The starting design was a 64-residue minibinder, two helices joined by a loop, modelled against an amino acid transporter from Jeotgalibacillus.

Target sequence: MNMDFKQCHEIRKLMTDFPAYWFMAGGWAIDLAIGRKTRDHHDIEIGVLRGNQQAVFSFFTDWSFRKVVRGEFHSWQGEQLALPVHELHGGYQGLNLEVLLNEHDQKDWIFRRDQLIRRPLEKSILHFGGIPCLAPEIVLLYKASKPRAKDEEDFENILPFLQTDQASWLNDALKIHKPDHHWINELKCFT

Starting binder: SKEKDKEILALVQKDLAQTIKNEPKLEKKLKKFPGKKREKTKKFYKQKIKNQKELIEEFKELIK

In silico complex, binder last:
């Protein structure tokens, strides 16, 4: 097994019998799309669709879960979560897992900060190396809000790997979400 | 489990086919980058293909 993505494949094995859509998110999703680990990643981020949150609670029976409410951790006992709560942290025997509740309807992934920004689910959950991943253009949309140095690196590394419709989608999404964002000019050359 | 492994095998085979199909498009895009980044990206792409092929063989073994 490729050592770069050993941790990602451990998560794939963990999630084998998960009864709903799930996907790698964050910086790991970017590196999986590139096909190589480009930097160290501290945390494992996965996403699920908000409508499937009960599957998370039921599947991870031995895990201790916390929800994030206004920047603070609170115990999650399986109560139904609605926006603005979207971030869960699970722990089990030293393994930590961040679970992000993604907004959606029957057809589309929907950006939690602006429902005008959406993408068909079939284009939002891709597979790289047999691992379901949030599409890199969606990951970058999240990173575009106050990007750190590692987020800028992720953008520059993935840019030549984006297909035209991925680059066009991100460009259009940024024009709505952050119309003065510096990535827009760089994306123009790849649309 | 074997049924799930067969699904994963099919996904990696599709991913490999798409990776190979996209290689000429990548070559064109890479002309827009400095030579060092261009060569690094080419190396990543070749490694991606190698990893996909290795993963395919692993899953073929699992479903035997």
């Amino acid at each position: 097994m490729n050592m770069d993505f050993k941790q990602c494949h451990e998560i794939r094995k963990l999630m084998t019998d998960f009864p709903a859509y799930w996907f790698m998110a964050g910086g790991w999703a970017i590196d999986l799309a590139i096909g190589r680990k480009t930097r160290d990643h501290h945390d494992i981020e996965i996403g699920v669709l908000r409508g499937n949150q009960q599957a998370v609670f039921s599947f991870f029976t031995d895990w201790s879960f916390r929800k994030v409410v206004r920047g603070e951790f609170h115990s999650w006992q399986g109560e139904q979560l609605a926006l603005p709560v979207h971030e869960l942290h699970g722990g089990y025997q030293g393994l930590n897992l961040e679970v992000l509740l993604n907004e959606h309807d029957q057809k589309d992934w929907i950006f939690r900060r602006d429902q005008l920004i959406r993408r068909p689910l079939e284009k939002s959950i891709l597979h790289f190396g047999g691992i379901p991943c949030l599409a890199p253009e969606i990951v970058l949309l999240y990173k575009a809000s106050k990007p750190r140095a590692k987020d800028e690196e992720d953008f520059e590394n993935i840019l030549p790997f984006l297909q035209t419709d991925q680059a066009s989608w991100l460009n259009d999404a940024l024009k709505i979400h952050k119309p003065d964002h510096h990535w827009i000019n760089e994306l123009k050359c790849f649309t | 489990s074997k049924e799930k492994d067969k699904e994963i095998l099919a996904l990696v085979q599709k991913d490999l086919a798409q990776t190979i199909k996209n290689e000429p498009k990548l070559e064109k895009k890479l002309k827009k980058f400095p030579g060092k980044k261009r060569e690094k990206t080419k190396k990543f792409y070749k490694q991606k293909i190698k990893n996909q092929k290795e993963l395919i063989e692993e899953f073929k073994e699992l479903i035997k």

On the binder's first helix, Leu11 rested against target His127, while Leu26 and Lys29 met target Pro160. Phe33, in the loop, lay against target Pro160 and Phe190. On the second helix, Thr41 and Tyr45 touched target Phe161, Phe44 covered target Ile34, Arg36 and Thr38, and Lys48 hydrogen-bonded to the backbone of target Ala33.

All structures and binding changes here came from a computer model assessing predicted interfaces, and none was measured. Each mutant was built on the best design up to that point, the working design, and compared with it.

## Mutant 1: positions 8 and 48

Swapped into the starting design, Ile8 to Val and Lys48 to Asp left predicted binding about the same. Val8 settled against target Arg12, which isoleucine had only grazed. Asp48 stayed beside target Gly35 but lost the hydrogen bond to Ala33, as expected of a carboxylate, which cannot donate to a backbone carbonyl. Meanwhile, binder Phe44 picked up target Asn157 and Phe161, so gains and losses may have cancelled. Neither swap was kept.

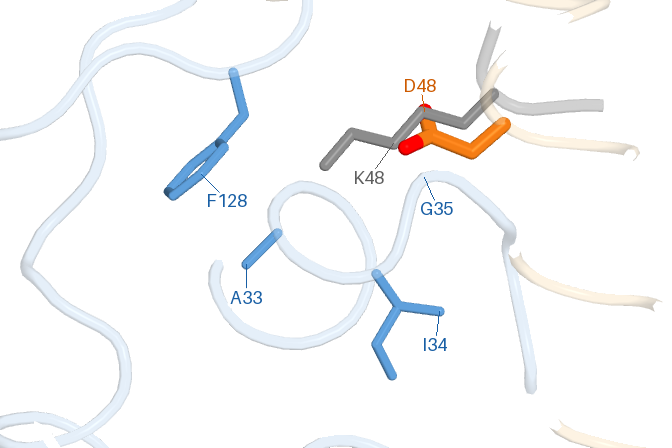
Lys48 to Asp, with the old side chain in gray, the new one in orange, and target Ala33, Ile34, Gly35 and Phe128 in blue. In every panel, a dashed line is a polar contact in that particular model; the text follows the consensus of the predictions, so the two can differ.

## Mutant 2: positions 44 and 48

After Phe44 to Ile and Lys48 to Tyr, the binder likely bound far more loosely. Both original residues had sat along the target stretch from Ala33 to Thr38. The mutant could not be placed reliably, so its contacts were unknown. A rigid ring may have fitted poorly where a flexible lysine had reached the target backbone, but the two effects could not be separated. Both swaps were dropped.

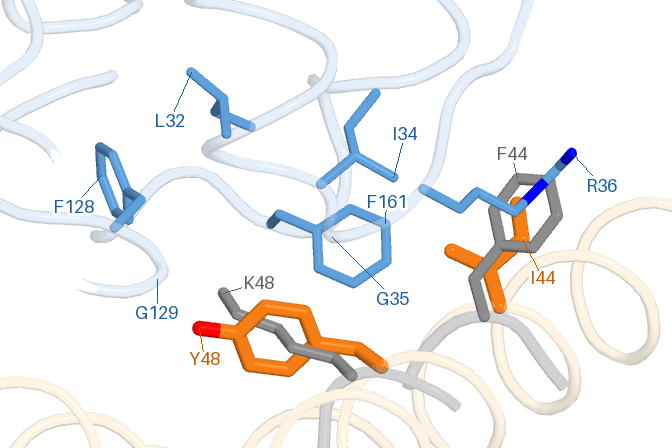
Lys48 to Tyr and Phe44 to Ile, with target residues including Ile34, Gly35, Arg36 and Phe161.

## Mutant 3: positions 7 and 59

Computed against the working design, Glu7 to Lys with Phe59 to Tyr came out negative for binding. Glu7 had made no lasting contact, and Phe59 had only brushed target Arg12. With no trustworthy model of the new complex, those sparse contacts did not explain the loss. The starting design stayed in place.

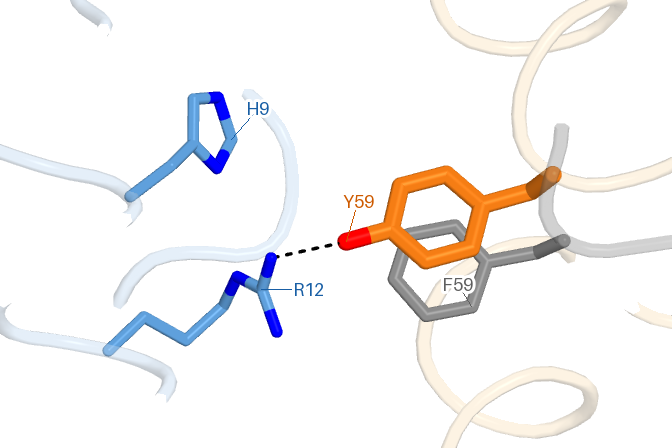
Phe59 to Tyr, shown with target His9 and Arg12.

## Mutant 4: position 44

Introduced alone, Phe44 to Gln boosted predicted binding. The phenyl ring had spanned target Ile34, Arg36 and Thr38, whereas glutamine touched only Arg36. Binder Lys37 also lost its hydrogen bond to the backbone of target Glu156, and binder Asn51 let go of target Asn2, so the contacts alone did not account for the gain. Possibly a polar amide suited the charged surroundings of Arg36 better than a hydrophobic ring did. This mutant became the working design.

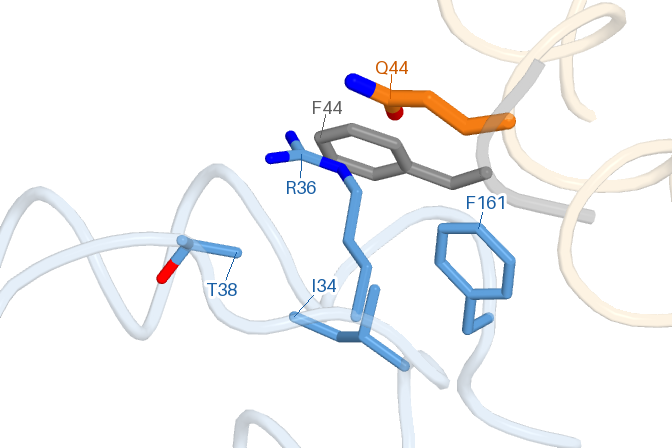
Phe44 to Gln, shown with target Ile34, Arg36, Thr38 and Phe161.

## Mutant 5: position 32

After Lys32 to Leu, the binder was expected to hold on more weakly. This loop lysine had leaned on target Cys189, and leucine touched both Cys189 and Phe190. The extra contact did not pay off, perhaps because a partly exposed loop position was better served by a charged, well-hydrated side chain. Lys32 stayed.

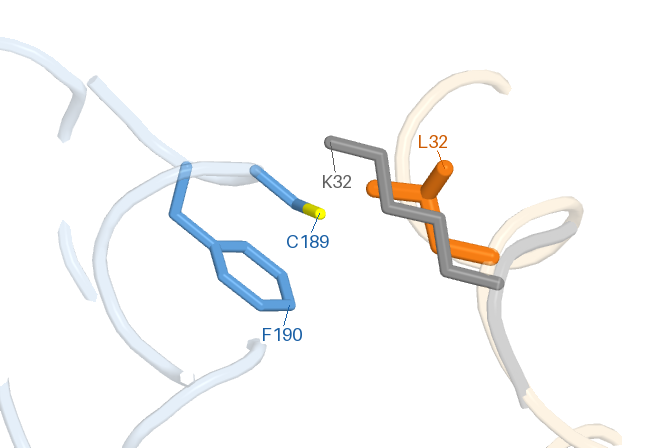
Lys32 to Leu, shown with target Cys189 and Phe190.

## Mutant 6: position 48

For Lys48 to Arg, the computed outcome was strongly negative for binding. Lysine had lain along target Ile34 and Gly35 while bonding to the Ala33 backbone, and the arginine version found no dependable placement. Arginine kept the positive charge, whereas the charge-reversing aspartate had been tolerated alongside Val8. That suggested the trouble lay in the size or shape of the broad guanidinium group. The swap was discarded.

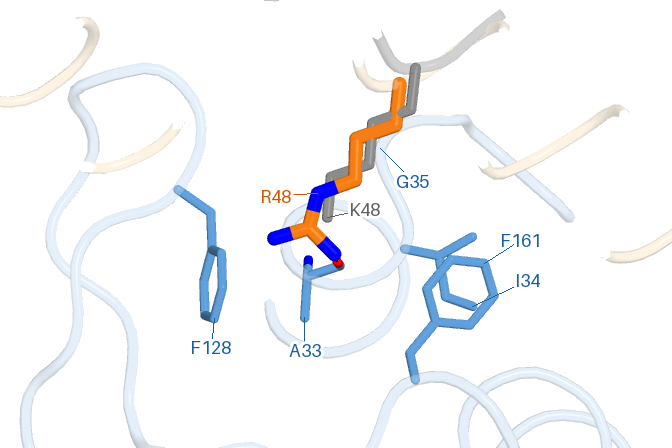
Lys48 to Arg, shown with target Ala33, Ile34, Gly35, Phe128 and Phe161.

## Mutant 7: positions 26 and 33

Swapped into the working design, Leu26 to Val and Phe33 to Ala greatly boosted predicted binding. Val26 kept leucine's contact with target Pro160, while Ala33 gave up the ring's contact with target Phe190. Binder Lys29 traded its hydrogen bond to the backbone of target Leu162 for bonds to Thr164 and the Phe190 backbone, and binder Gln18 reached target Gln163. Binder Thr41 and Gln44 lost touch with target Phe161 and Arg36, respectively.

Trimming two bulky side chains may have let this end of the binder settle more favorably, although neither swap was tested alone. Both were carried forward with Gln44.

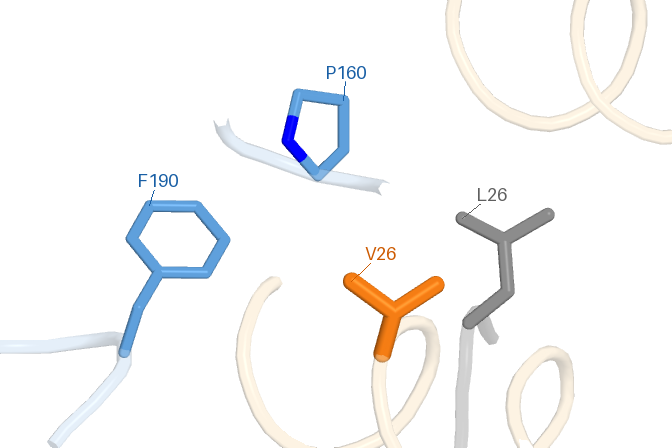
Leu26 to Val, shown with target Pro160 and Phe190.

## Mutant 8: position 29

After Lys29 to Ser, the binder likely bound much more loosely. Lysine had lain against target Phe190 and hydrogen-bonded to both its backbone and target Thr164. The serine mutant gave no convincing bound arrangement. Serine can donate a hydrogen bond too, but it was probably too short to reach these partners or to replace the packing of lysine's carbon chain. Lys29 was retained.

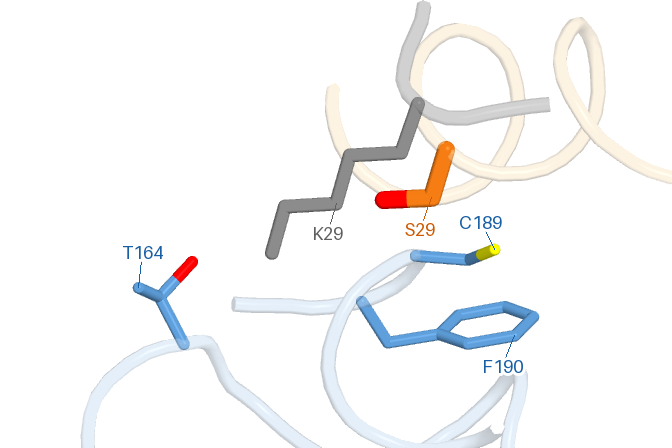
Lys29 to Ser, shown with target Thr164, Cys189 and Phe190.

## Mutant 9: position 11

Computed against the working design, Leu11 to Val was sharply negative for binding. Leucine had rested on target His127, while valine, one carbon shorter, held no stable contact. Farther along the helix, binder Gln18 left target Gln163, Val26 left target Pro160, and Lys29 lost its bond to target Thr164. Leu11 therefore seemed to help seat the whole first helix, and it was kept.

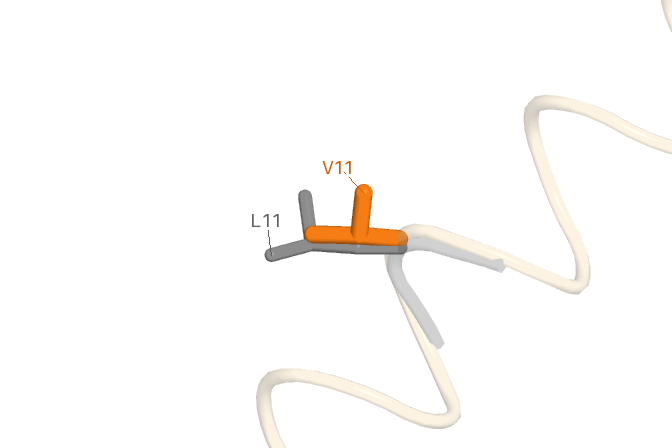
Leu11 to Val, with the old binder laid onto the new pose and no target residue near enough to draw.

## Mutant 10: positions 8 and 45

Put into the working design together, Ile8 to Ser and Tyr45 to Leu severely impaired predicted binding. Ile8 had been lying against target Arg12, and Tyr45 had touched target Phe161 while bonding to the Pro160 backbone. The new complex was too uncertain to read. Serine offered less nonpolar surface, and leucine had neither ring nor hydroxyl, so either could have been responsible. Neither went forward.

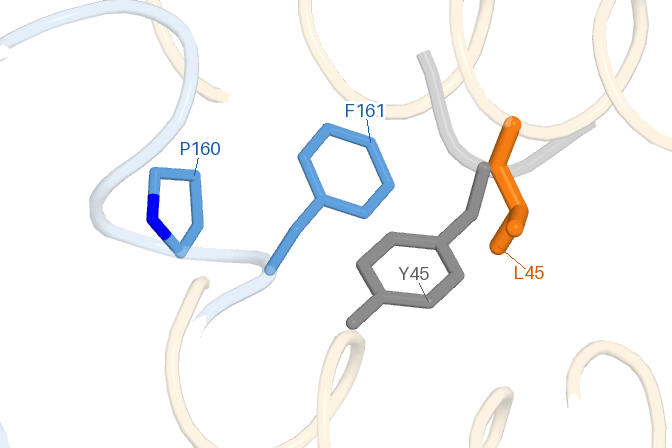
Tyr45 to Leu, shown with target Pro160 and Phe161.

## Mutant 11: positions 44 and 48

After Gln44 to Ala and Lys48 to Arg, binding was likely far weaker. In the working design both original residues touched target Phe161, and Lys48 also engaged target Ala33 and Ile34. No reliable placement emerged for the mutant. Arg48 had already been very costly alone and could have explained this result, which left the effect of alanine unknown. The pair was set aside.

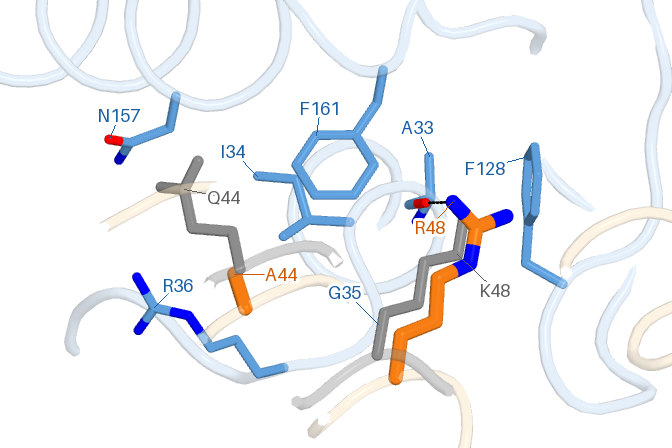
Lys48 to Arg and Gln44 to Ala, with target residues including Ala33, Ile34, Arg36 and Phe161.

## Mutant 12: position 45

For Tyr45 to Lys, the computed effect on binding was heavily negative. Lysine kept a hydrogen bond to the backbone of target Pro160 and added one to that of Leu162, but it rested on Pro160 instead of Phe161. The binder shifted, gaining contacts with target Gly130, His127 and Phe190 while losing others with Arg12, Gly129 and Gln163. Extra hydrogen bonding apparently could not replace an aromatic ring against Phe161, and Tyr45 stayed.

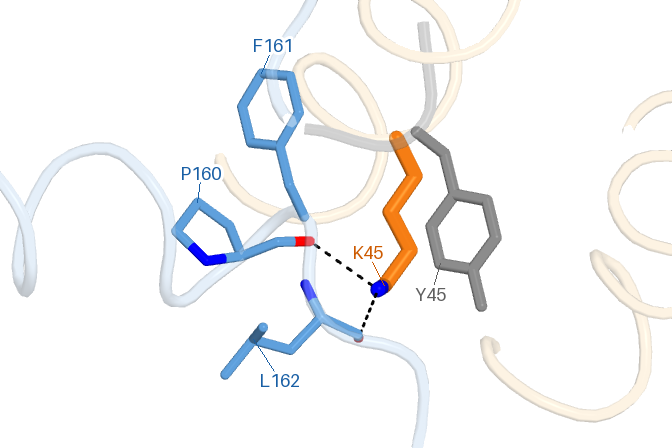
Tyr45 to Lys, with the old binder laid onto the new pose beside target Pro160, Phe161 and Leu162.

## Mutant 13: positions 4 and 58

Swapped into the working design, Lys4 to Ser and Glu58 to Met greatly weakened modelled binding. Lys4 had touched target Thr16, while Glu58 had only skimmed target Met1 and Asn2. The mutant's position on the target was unresolved. Both swaps removed charges near the binder's ends, but such modest contacts did not explain so large a drop. Both were rejected.

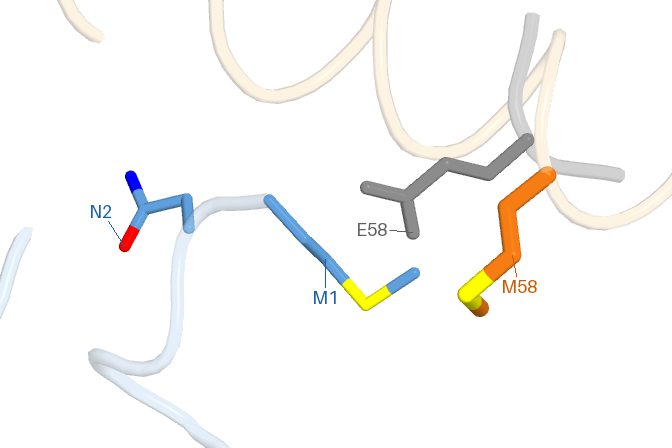
Glu58 to Met, shown with target Met1 and Asn2.

## Mutant 14: position 8

After Ile8 to Phe, the binder was predicted to bind far more loosely. Isoleucine had fitted against target Arg12, and the phenylalanine version yielded no credible complex. Since the smaller valine had been tolerated in an earlier pair, the ring may simply have been too large for the space. Ile8 remained.

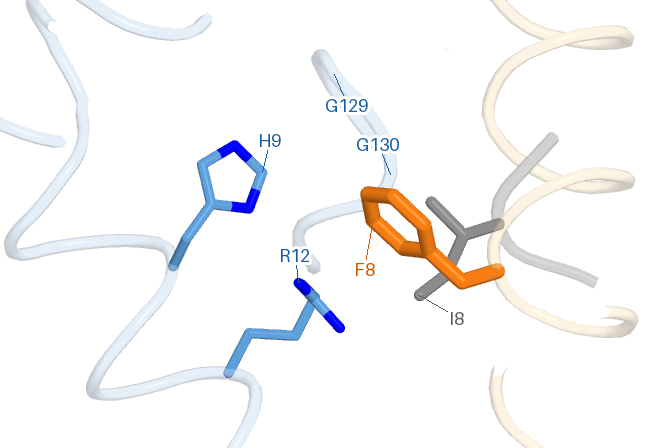
Ile8 to Phe, shown with target His9, Arg12, Gly129 and Gly130.

## Mutant 15: positions 26 and 55

Computed against the working design, Val26 to Met with Leu55 to Tyr was negative for binding. Met26 kept target Pro160 and also reached Phe190, while Tyr55 met target His9 in place of leucine's partner, Gly129. Binder Gln18 lost target Gln163. The larger side chains may have disturbed the fit, though neither could be blamed individually. They were not adopted.

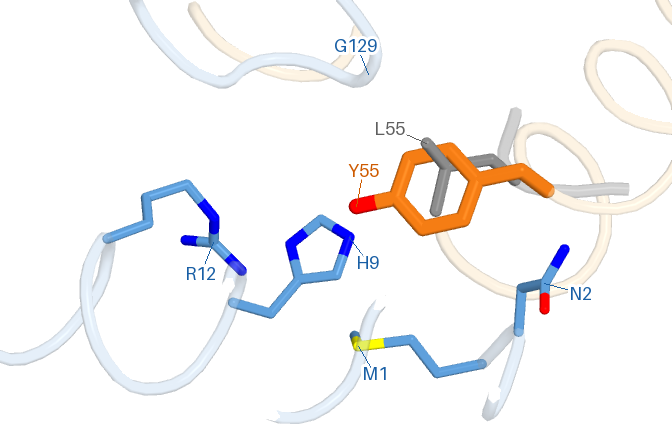
Leu55 to Tyr, shown with target Met1, Asn2, His9, Arg12 and Gly129.

## The final design and what the predictions favored

The best design was mutant 7, which carried Leu26 to Val, Phe33 to Ala and Phe44 to Gln. It was predicted to bind far better than the start, and its interface was modelled with confidence.

Final binder: SKEKDKEILALVQKDLAQTIKNEPKVEKKLKKAPGKKREKTKKQYKQKIKNQKELIEEFKELIK

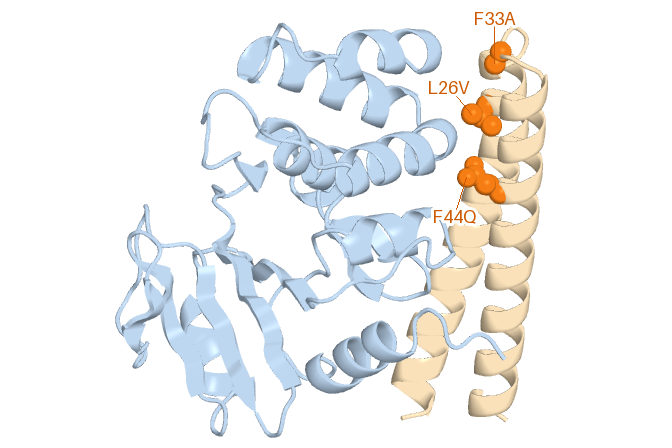
The final complex, with the target in pale blue, the binder in pale orange, and the changed side chains Val26, Ala33 and Gln44 as orange spheres.

The predictions favored a leucine at binder position 11 to reach target His127, a long hydrogen-bond donor such as lysine at 29 for target Thr164 and Phe190, and a tyrosine at 45 for target Pro160 and Phe161. They also favored lysine over arginine at 48, beside target Ala33 and Ile34, and a modest aliphatic residue at 8, against target Arg12. Around those positions, they preferred glutamine to phenylalanine at 44, lysine to leucine at 32, and the small Val26 and Ala33 as a pair.

The things to avoid were shorter side chains at 11 or 29, bulkier ones at 8 or 48, and loss of the ring at 45. Added contacts were a poor guide on their own, since both predicted gains came from replacing large hydrophobic residues with smaller or more polar ones.